# Reshaping a nanobody against a VapC toxin

The target is a bacterial VapC family toxin from a type II toxin-antitoxin system.

Target sequence: MEILLDTHVFLWYMAGDSRLSSSAKLYVDNRENIRYLSMASLWEIAIKYSYGRLTLMEPYETLIPRLLQANGINVLNMSVDHMSEVANLPFPSSTHRDPFDRLIIAQSRIEDIPVLSIDAKFDVYGIQRLW

Starting nanobody: QVQLVESGGGLVQAGGSLRLSCAASGSDFSYRIMGWYRQAPGKQRELVAAIDFIGSTKYADSVKGRFTISRDNAKNTVYLQMNSLKPGDTAVYYCNLLRSSGYGDYHYWGQGTQVTVSS

The predicted pose of the binder on its target:
Amino acid sequence: MEILLDTHVFLWYMAGDSRLSSSAKLYVDNRENIRYLSMASLWEIAIKYSYGRLTLMEPYETLIPRLLQANGINVLNMSVDHMSEVANLPFPSSTHRDPFDRLIIAQSRIEDIPVLSIDAKFDVYGIQRLW
Amino acid sequence: QVQLVESGGGLVQAGGSLRLSCAASGSDFSYRIMGWYRQAPGKQRELVAAIDFIGSTKYADSVKGRFTISRDNAKNTVYLQMNSLKPGDTAVYYCNLLRSSGYGDYHYWGQGTQVTVSS
Repeated sequence: MEILLDTHVFLWYMAGDSRLSSSAKLYVDNRENIRYLSMASLWEIAIKYSYGRLTLMEPYETLIPRLLQANGINVLNMSVDHMSEVANLPFPSSTHRDPFDRLIIAQSRIEDIPVLSIDAKFDVYGIQRLW
Repeated sequence: QVQLVESGGGLVQAGGSLRLSCAASGSDFSYRIMGWYRQAPGKQRELVAAIDFIGSTKYADSVKGRFTISRDNAKNTVYLQMNSLKPGDTAVYYCNLLRSSGYGDYHYWGQGTQVTVSS
């Protein structure tokens, strides 16, 4: 199956972080799945890195491509259709306004790909969420 | 406002072991380099070990093979397992958190924990 990782799932998977659920880890470990990381997630990580909110012993431009390749994780590029969907995405009163999450949601809706995420706030957007 | 709280220091015989812990609080630190420095009387503070959030490590040559750094990102905690301790390991051990950015490096420090290795 195709799955779209949210940013936290990717980072927790790379770190071996126990906050990644056993079932979520199985989705990512299963090489029969096509696992995507959004370009929005790479942008979010780049911003955190540039501001020192995320610190690596290797440079971003060396480590991130190597981790993607070593784990067989594909990058989901952005399209005008994804941007149009973000522009029309509602702001339910019970959900946050994180621009990176909104773009991941839009990509999931347009591409019809379930999102792997702990965040139940994704559920209000009519997408399939796995965890 | 960052707080780093060390524990696990004490007095130990040469050849013995200790495990230091450092818990970070005040904001999300799970994606930053954490580590341990030490300072013996009359000496400069020196790096002992560091670990980034994905588990990449760096060790001072003087501790390689004897000390192991690890982390639990869910608890924002870093550990230093110190084996085969020598009197020369006697120092105050400081937990460290590094923010490294385009604006430069900034270190957050704990209060330190004393490790004393008797012969």

The site combines a hydrophobic patch on the target's helices (Leu11, Met14, Ala15, Leu63) with a loop from Gly52 to Met57. Numbering is sequential along each chain, not by an antibody scheme.

All structures and binding effects here are computed, not observed. Each design is made from the best so far, called the template, and every replacement is in the binder.

## Ser30 to Asp, Ile54 to Phe

What is the net effect of these replacements on binding?

Result: A predicted gain, and this design becomes the template. Ser30 only grazes target Arg19, whereas Asp forms a salt bridge with it. Phe54 keeps Ile's contacts with target Met14, Ala15 and Leu63 and also reaches Leu11 and Leu56. Charge pairing and fuller hydrophobic burial may both contribute.

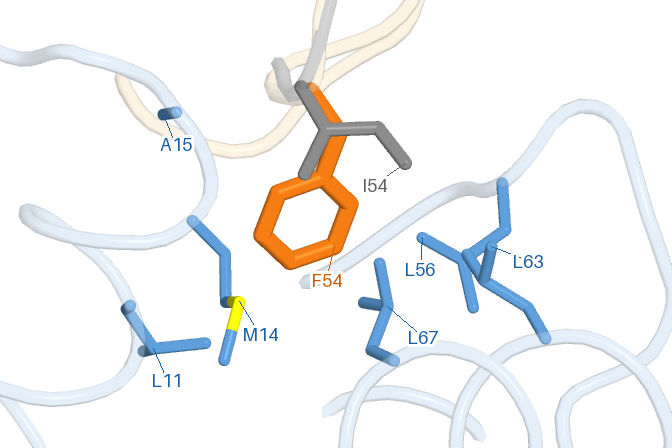
Ile54 to Phe, old side chain gray and new orange, with target Leu11, Met14 and Leu63 in blue. Here and below, any dashes link polar atoms that lie close in one sampled model; some don't hold up in repeat predictions, and the text doesn't count them.

## Ile33 to Asp, Phe54 to Trp

If the template acquires this pair, which way does binding move?

Result: Sharply downward, most likely, and no reliable pose emerges. Asp puts a charge where Ile33 rests against target Thr55, Leu56 and Met57, while Trp may crowd the hydrophobic patch. Either could be responsible.

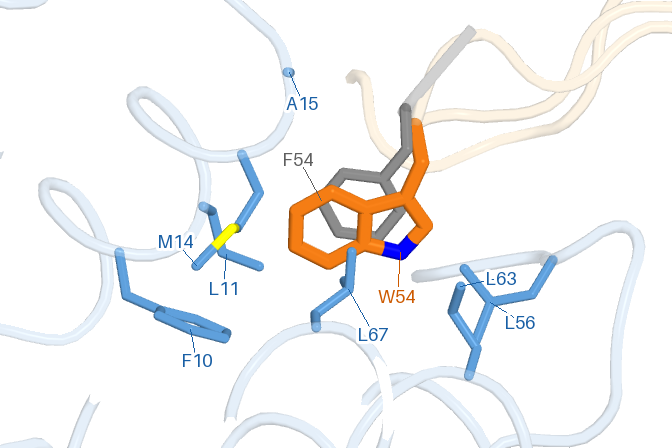
Phe54 to Trp, laid onto the template's pose near target Leu11, Met14 and Leu63.

## Arg32 to Asn, Ser101 to Asp

Do these replacements weaken binding?

Result: No, they are predicted to strengthen it, and both enter the template. Asn32 keeps Arg's hydrogen bond to the target's Gly52 backbone and adds one to Thr55. It also removes a positive charge beside target Arg53, plausibly easing repulsion. Asp101 touches target Tyr51 as Ser does.

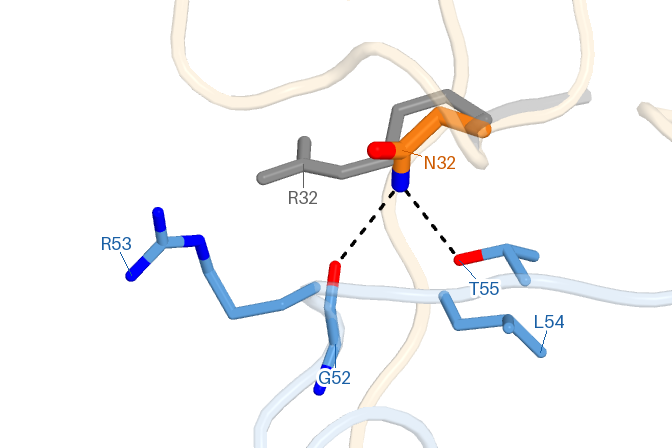
Arg32 to Asn beside target Gly52, Arg53 and Thr55.

## Asp30 to Ser, Tyr31 to Phe, Phe54 to Ile, Asp105 to Ser

Does this set make the nanobody a weaker binder?

Result: Yes, weaker as modelled. Ser30 gives up the salt bridge to target Arg19, Phe31 cannot hydrogen-bond to target His8, and the smaller Ile54 reaches only target Met14 and Leu63. These losses cannot be weighed separately. Binder position 105 has no lasting contact either way.

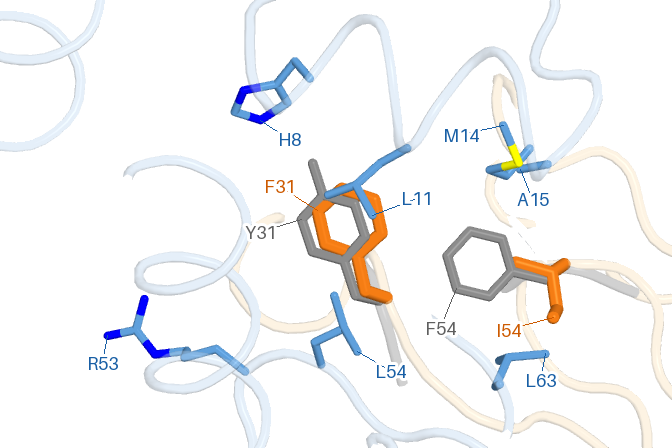
Tyr31 to Phe and Phe54 to Ile, with target His8, Leu11 and Met14.

## Met34 to Val, Ser100 to Thr, Gly102 to Pro, Tyr103 to Gly

How is binding affected?

Result: Negatively, by prediction. Thr100 keeps the backbone hydrogen bond to target Thr55, Pro102 brushes target Ser50 as Gly does, and binder positions 34 and 103 still make no steady contact. The contacts do not explain the decline.

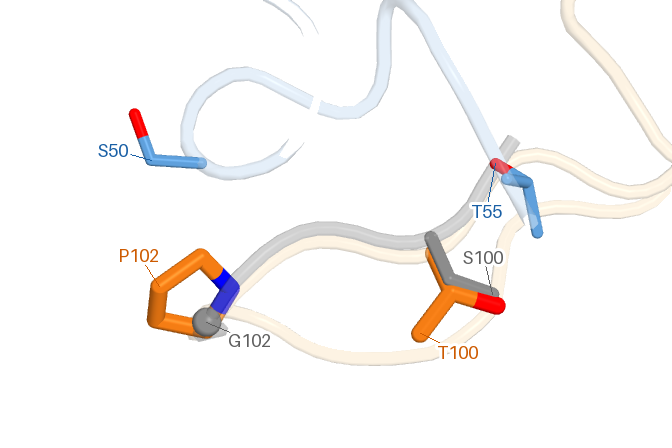
Ser100 to Thr and Gly102 to Pro, with target Ser50 and Thr55.

## Asp30 to Glu, Tyr31 to Phe, Ile33 to Met, Phe53 to Tyr

Is this combination a help, a hindrance or neither?

Result: A predicted help, and all four join the template. Glu30 preserves the salt bridge to target Arg19. Phe31 loses the bond to target His8 but meets Lys48 as well as Leu11 and Leu54. Met33 adds a backbone hydrogen bond to target Thr55, and Tyr53's hydroxyl bonds to target Asp17. Another backbone bond to target Thr55 passes from binder Ser100 to Leu98. No single replacement can claim the gain.

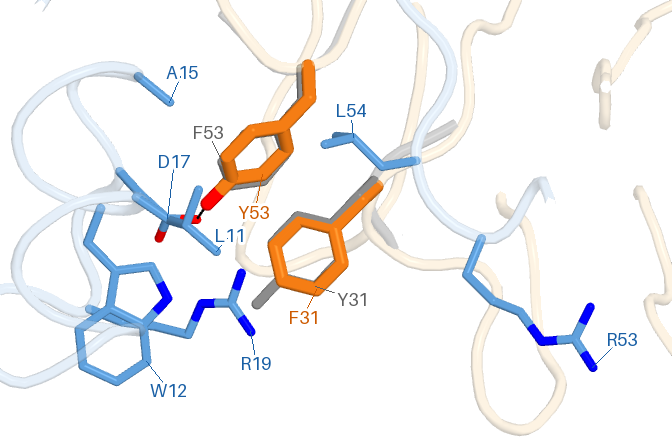
Tyr31 to Phe and Phe53 to Tyr, with target Leu11, Asp17 and Leu54.

## Asp28 to Trp, Arg99 to Glu

What net effect does this pair have?

Result: A large predicted loss. Trp28 forfeits Asp's salt bridge to target Arg53 and finds no steady partner. Glu99 removes a like charge near that arginine, yet forms no bridge to it and loses Arg's contact with target Gly52. Binder Asp101 also leaves target Tyr51.

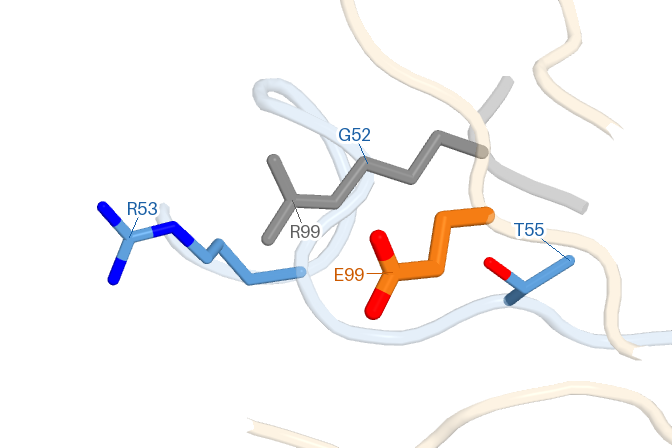
Arg99 to Glu near target Gly52, Arg53 and Thr55.

## Glu30 to Gln, Phe31 to Thr, Tyr53 to Lys, Ser56 to Ala

Where would binding go with these replacements?

Result: Far down, the prediction says, with no dependable pose. Gln lacks the charge that pairs with target Arg19, and two rings lying against target Leu11 disappear, which may undermine the interface. Ala also alters a residue touching target Met57.

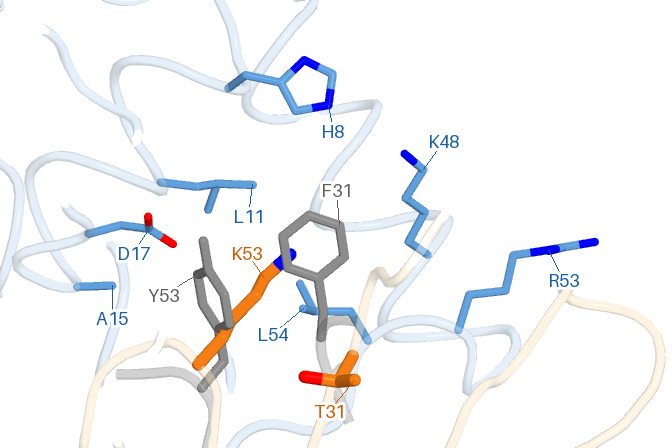
Tyr53 to Lys and Phe31 to Thr, with target Leu11, Asp17 and Leu54.

## Asp52 to Ser, Ser100 to Asn

Does this pair weaken binding?

Result: Yes, greatly, as computed. Asp52 sits against target Leu56 and Met57 and hydrogen-bonds to the latter's backbone, whereas the shorter Ser scarcely reaches Met57. Asn100 gains a backbone bond with target Gly52, apparently too little to compensate.

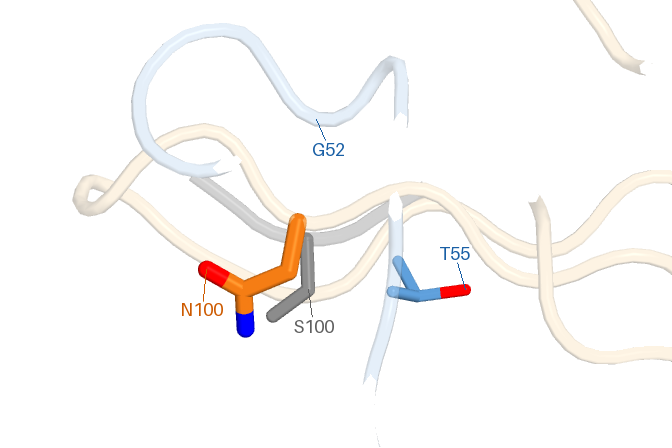
Ser100 to Asn beside target Gly52 and Thr55.

## Phe31 to Pro, Arg99 to Pro

Is the nanobody a weaker binder with these prolines?

Result: Yes, it is expected to be much weaker. Pro31 retains contact with target Leu54 but loses Leu11, Lys48 and the backbone bond with Thr55, consistent with proline's small ring and missing amide hydrogen. Pro99 leaves target Gly52, and binder Asn32 loses its bond there.

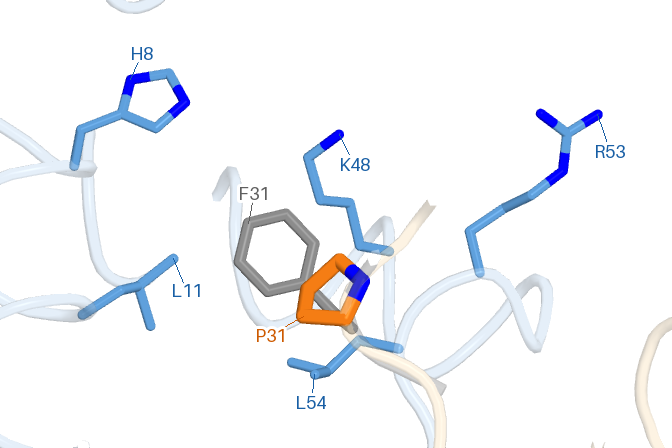
Phe31 to Pro among target Leu11, Lys48 and Leu54.

## Phe31 to Asp, Phe54 to Ile

How does binding respond?

Result: Very negatively, in the prediction. Asp31 keeps the backbone bond with target Thr55 but loses Leu11 and Lys48. Ile54 loses target Leu11 and Leu67, while binder Tyr53 switches its hydrogen bond from target Asp17 to Trp12. Backbone pairing seems insufficient without the rings' hydrophobic cover.

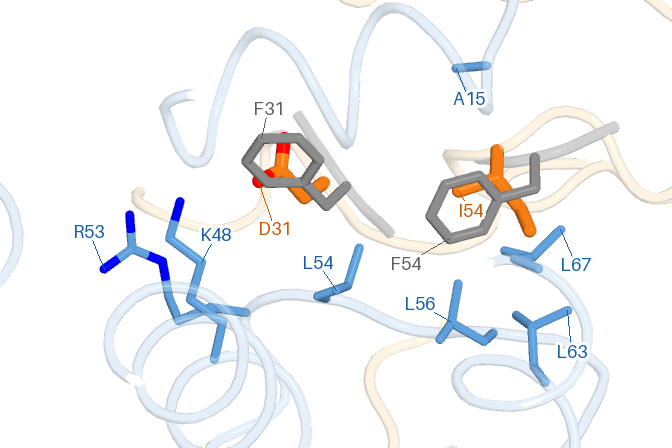
Phe54 to Ile and Phe31 to Asp, with target Lys48, Leu54 and Leu67.

## Phe31 to Ile, Met33 to Val, Ala50 to Ile, Asp52 to Leu

What is the verdict: help, hindrance or neither?

Result: A major predicted hindrance, leaving the pose uncertain. Leu cannot reproduce Asp52's side-chain bond to the target's Met57 backbone, and the other branched side chains may fit poorly along that loop. Hydrophobicity alone appears not to suffice.

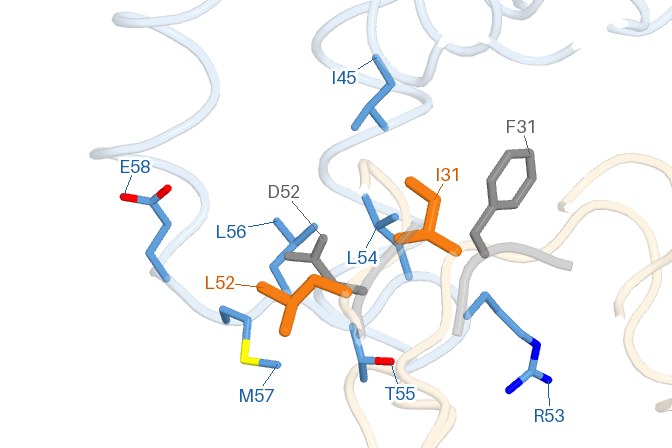
Phe31 to Ile and Asp52 to Leu, laid onto the template's pose near target Leu54, Thr55 and Met57.

## Phe31 to Asp, Met33 to Asp, Phe54 to Ile, Gly102 to Ile

On balance, what happens to binding?

Result: A large computed loss, without a trustworthy pose. Carboxylates replace side chains that cover target Leu11, Leu54, Leu56 and Met57, where burying charge is probably costly. The two isoleucines' share is unknown.

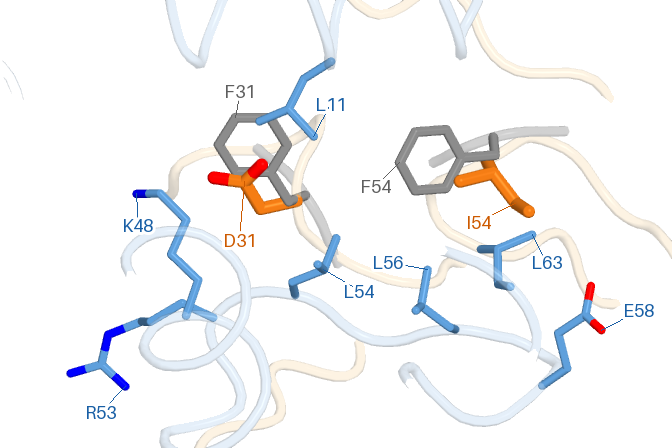
Phe54 to Ile and Phe31 to Asp, laid onto the template's pose near target Leu11, Leu54 and Leu63.

## Phe31 to Trp, Asp52 to Gly, Ser56 to Phe, Ser100 to Ala

Suppose the template takes these on: which direction does binding move?

Result: Steeply downward, by prediction, and no convincing pose is found. Gly removes the side chain that bonds to the target's Met57 backbone. Trp31 may be too bulky beside target Leu11, as may Phe56 beside target Met57.

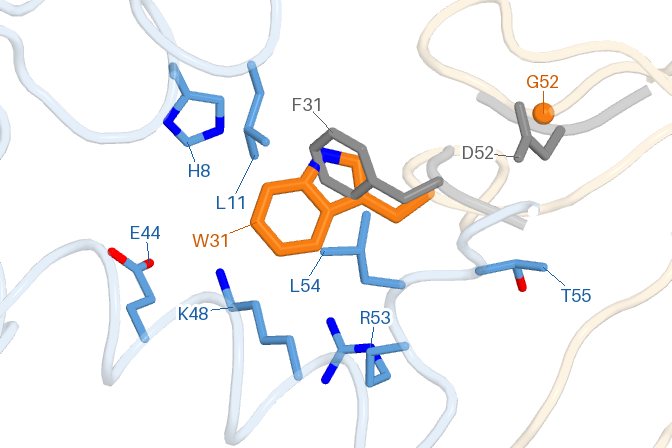
Phe31 to Trp and Asp52 to Gly, with target Leu11, Lys48 and Thr55.

## Glu30 to Ser, Phe54 to Ile

Is binding weakened here?

Result: Yes, as modelled. Ser30 drops the salt bridge to target Arg19. Ile54 holds target Leu56 and Leu63 but lets go of Leu11, Met14, Ala15 and Leu67. Restoring both starting residues thus mirrors the first design's gain.

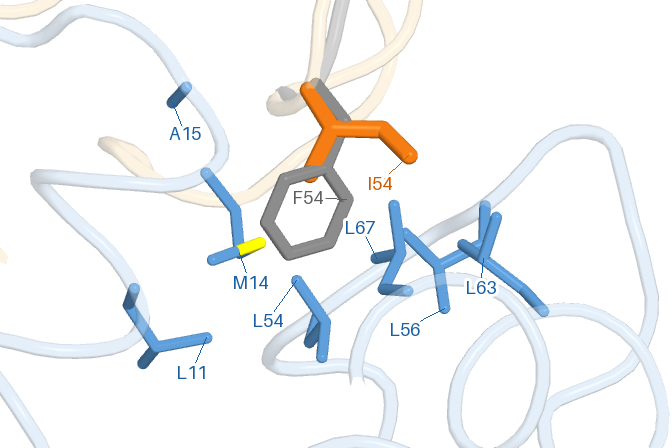
Phe54 to Ile among target Leu11, Met14, Leu56 and Leu63.

## Phe31 to Tyr, Ala50 to Val, Leu98 to Met, Arg99 to Lys

Might these replacements make a weaker binder?

Result: Yes, a weaker one is predicted. Tyr31 matches Phe's contacts without bonding to target His8. Val50 and Met98 add contact with target Met57 and Thr55, respectively. However, Lys99 only skims target Gly52, and binder Asn73 and Asp101 part from target Asp17 and Tyr51. Those losses may outweigh the additions.

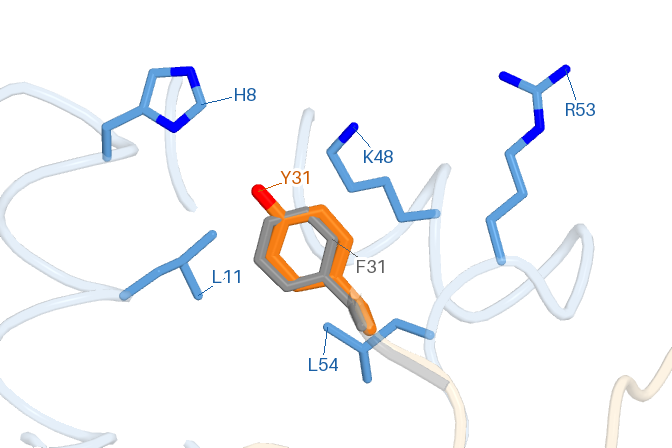
Phe31 to Tyr near target His8, Leu11 and Lys48.

## Asp28 to Val, Leu98 to Phe

How is binding affected by this pair?

Result: Negatively, as computed. Val28 loses the salt bridge to target Arg53. Phe98 leans on target Thr55, while the backbone bond to that residue passes to binder Ser100. Both designs that replace Asp28 decline, suggesting its charge matters, though neither isolates it.

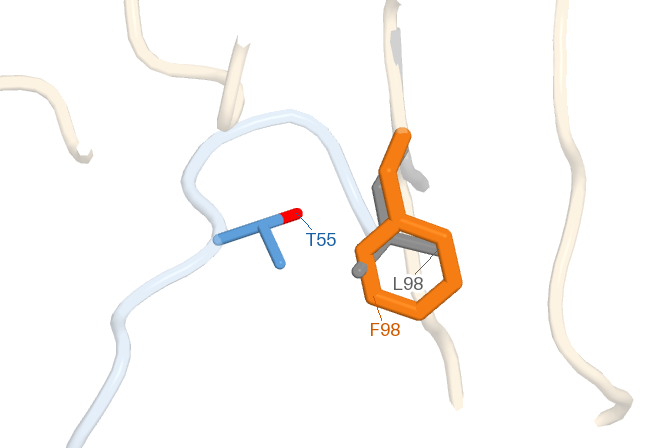
Leu98 to Phe beside target Thr55.

## What this target wants

The best design, predicted to bind far better than the start, carries Ser30 to Glu, Tyr31 to Phe, Arg32 to Asn, Ile33 to Met, Phe53 to Tyr, Ile54 to Phe and Ser101 to Asp.

Its sequence: QVQLVESGGGLVQAGGSLRLSCAASGSDFEFNMMGWYRQAPGKQRELVAAIDYFGSTKYADSVKGRFTISRDNAKNTVYLQMNSLKPGDTAVYYCNLLRSDGYGDYHYWGQGTQVTVSS

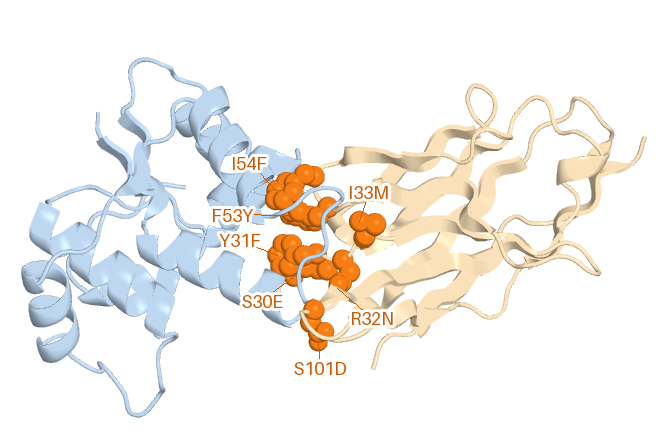
The final complex, target pale blue and binder pale orange, with side chains that differ from the start as orange spheres.

The predictions favor aromatic rings over the target's hydrophobic patch: binder Phe31 and Phe54, plus Tyr53, which also bonds to target Asp17. They favor acids at binder positions 28 and 30, facing target Arg53 and Arg19. Along the target's loop, they favor hydrogen bonds from binder Asn32 and Asp52, backbone bonds to target Thr55, and a nonpolar side chain such as Met at binder position 33.

They disfavor designs that remove those acids, shrink the rings, put charge at binder positions 31 or 33, or replace binder Asp52 or Arg99. Designs with Pro at binder position 31, or Trp at 31 or 54, also fare poorly. Because replacements always come in groups, each preference remains an inference.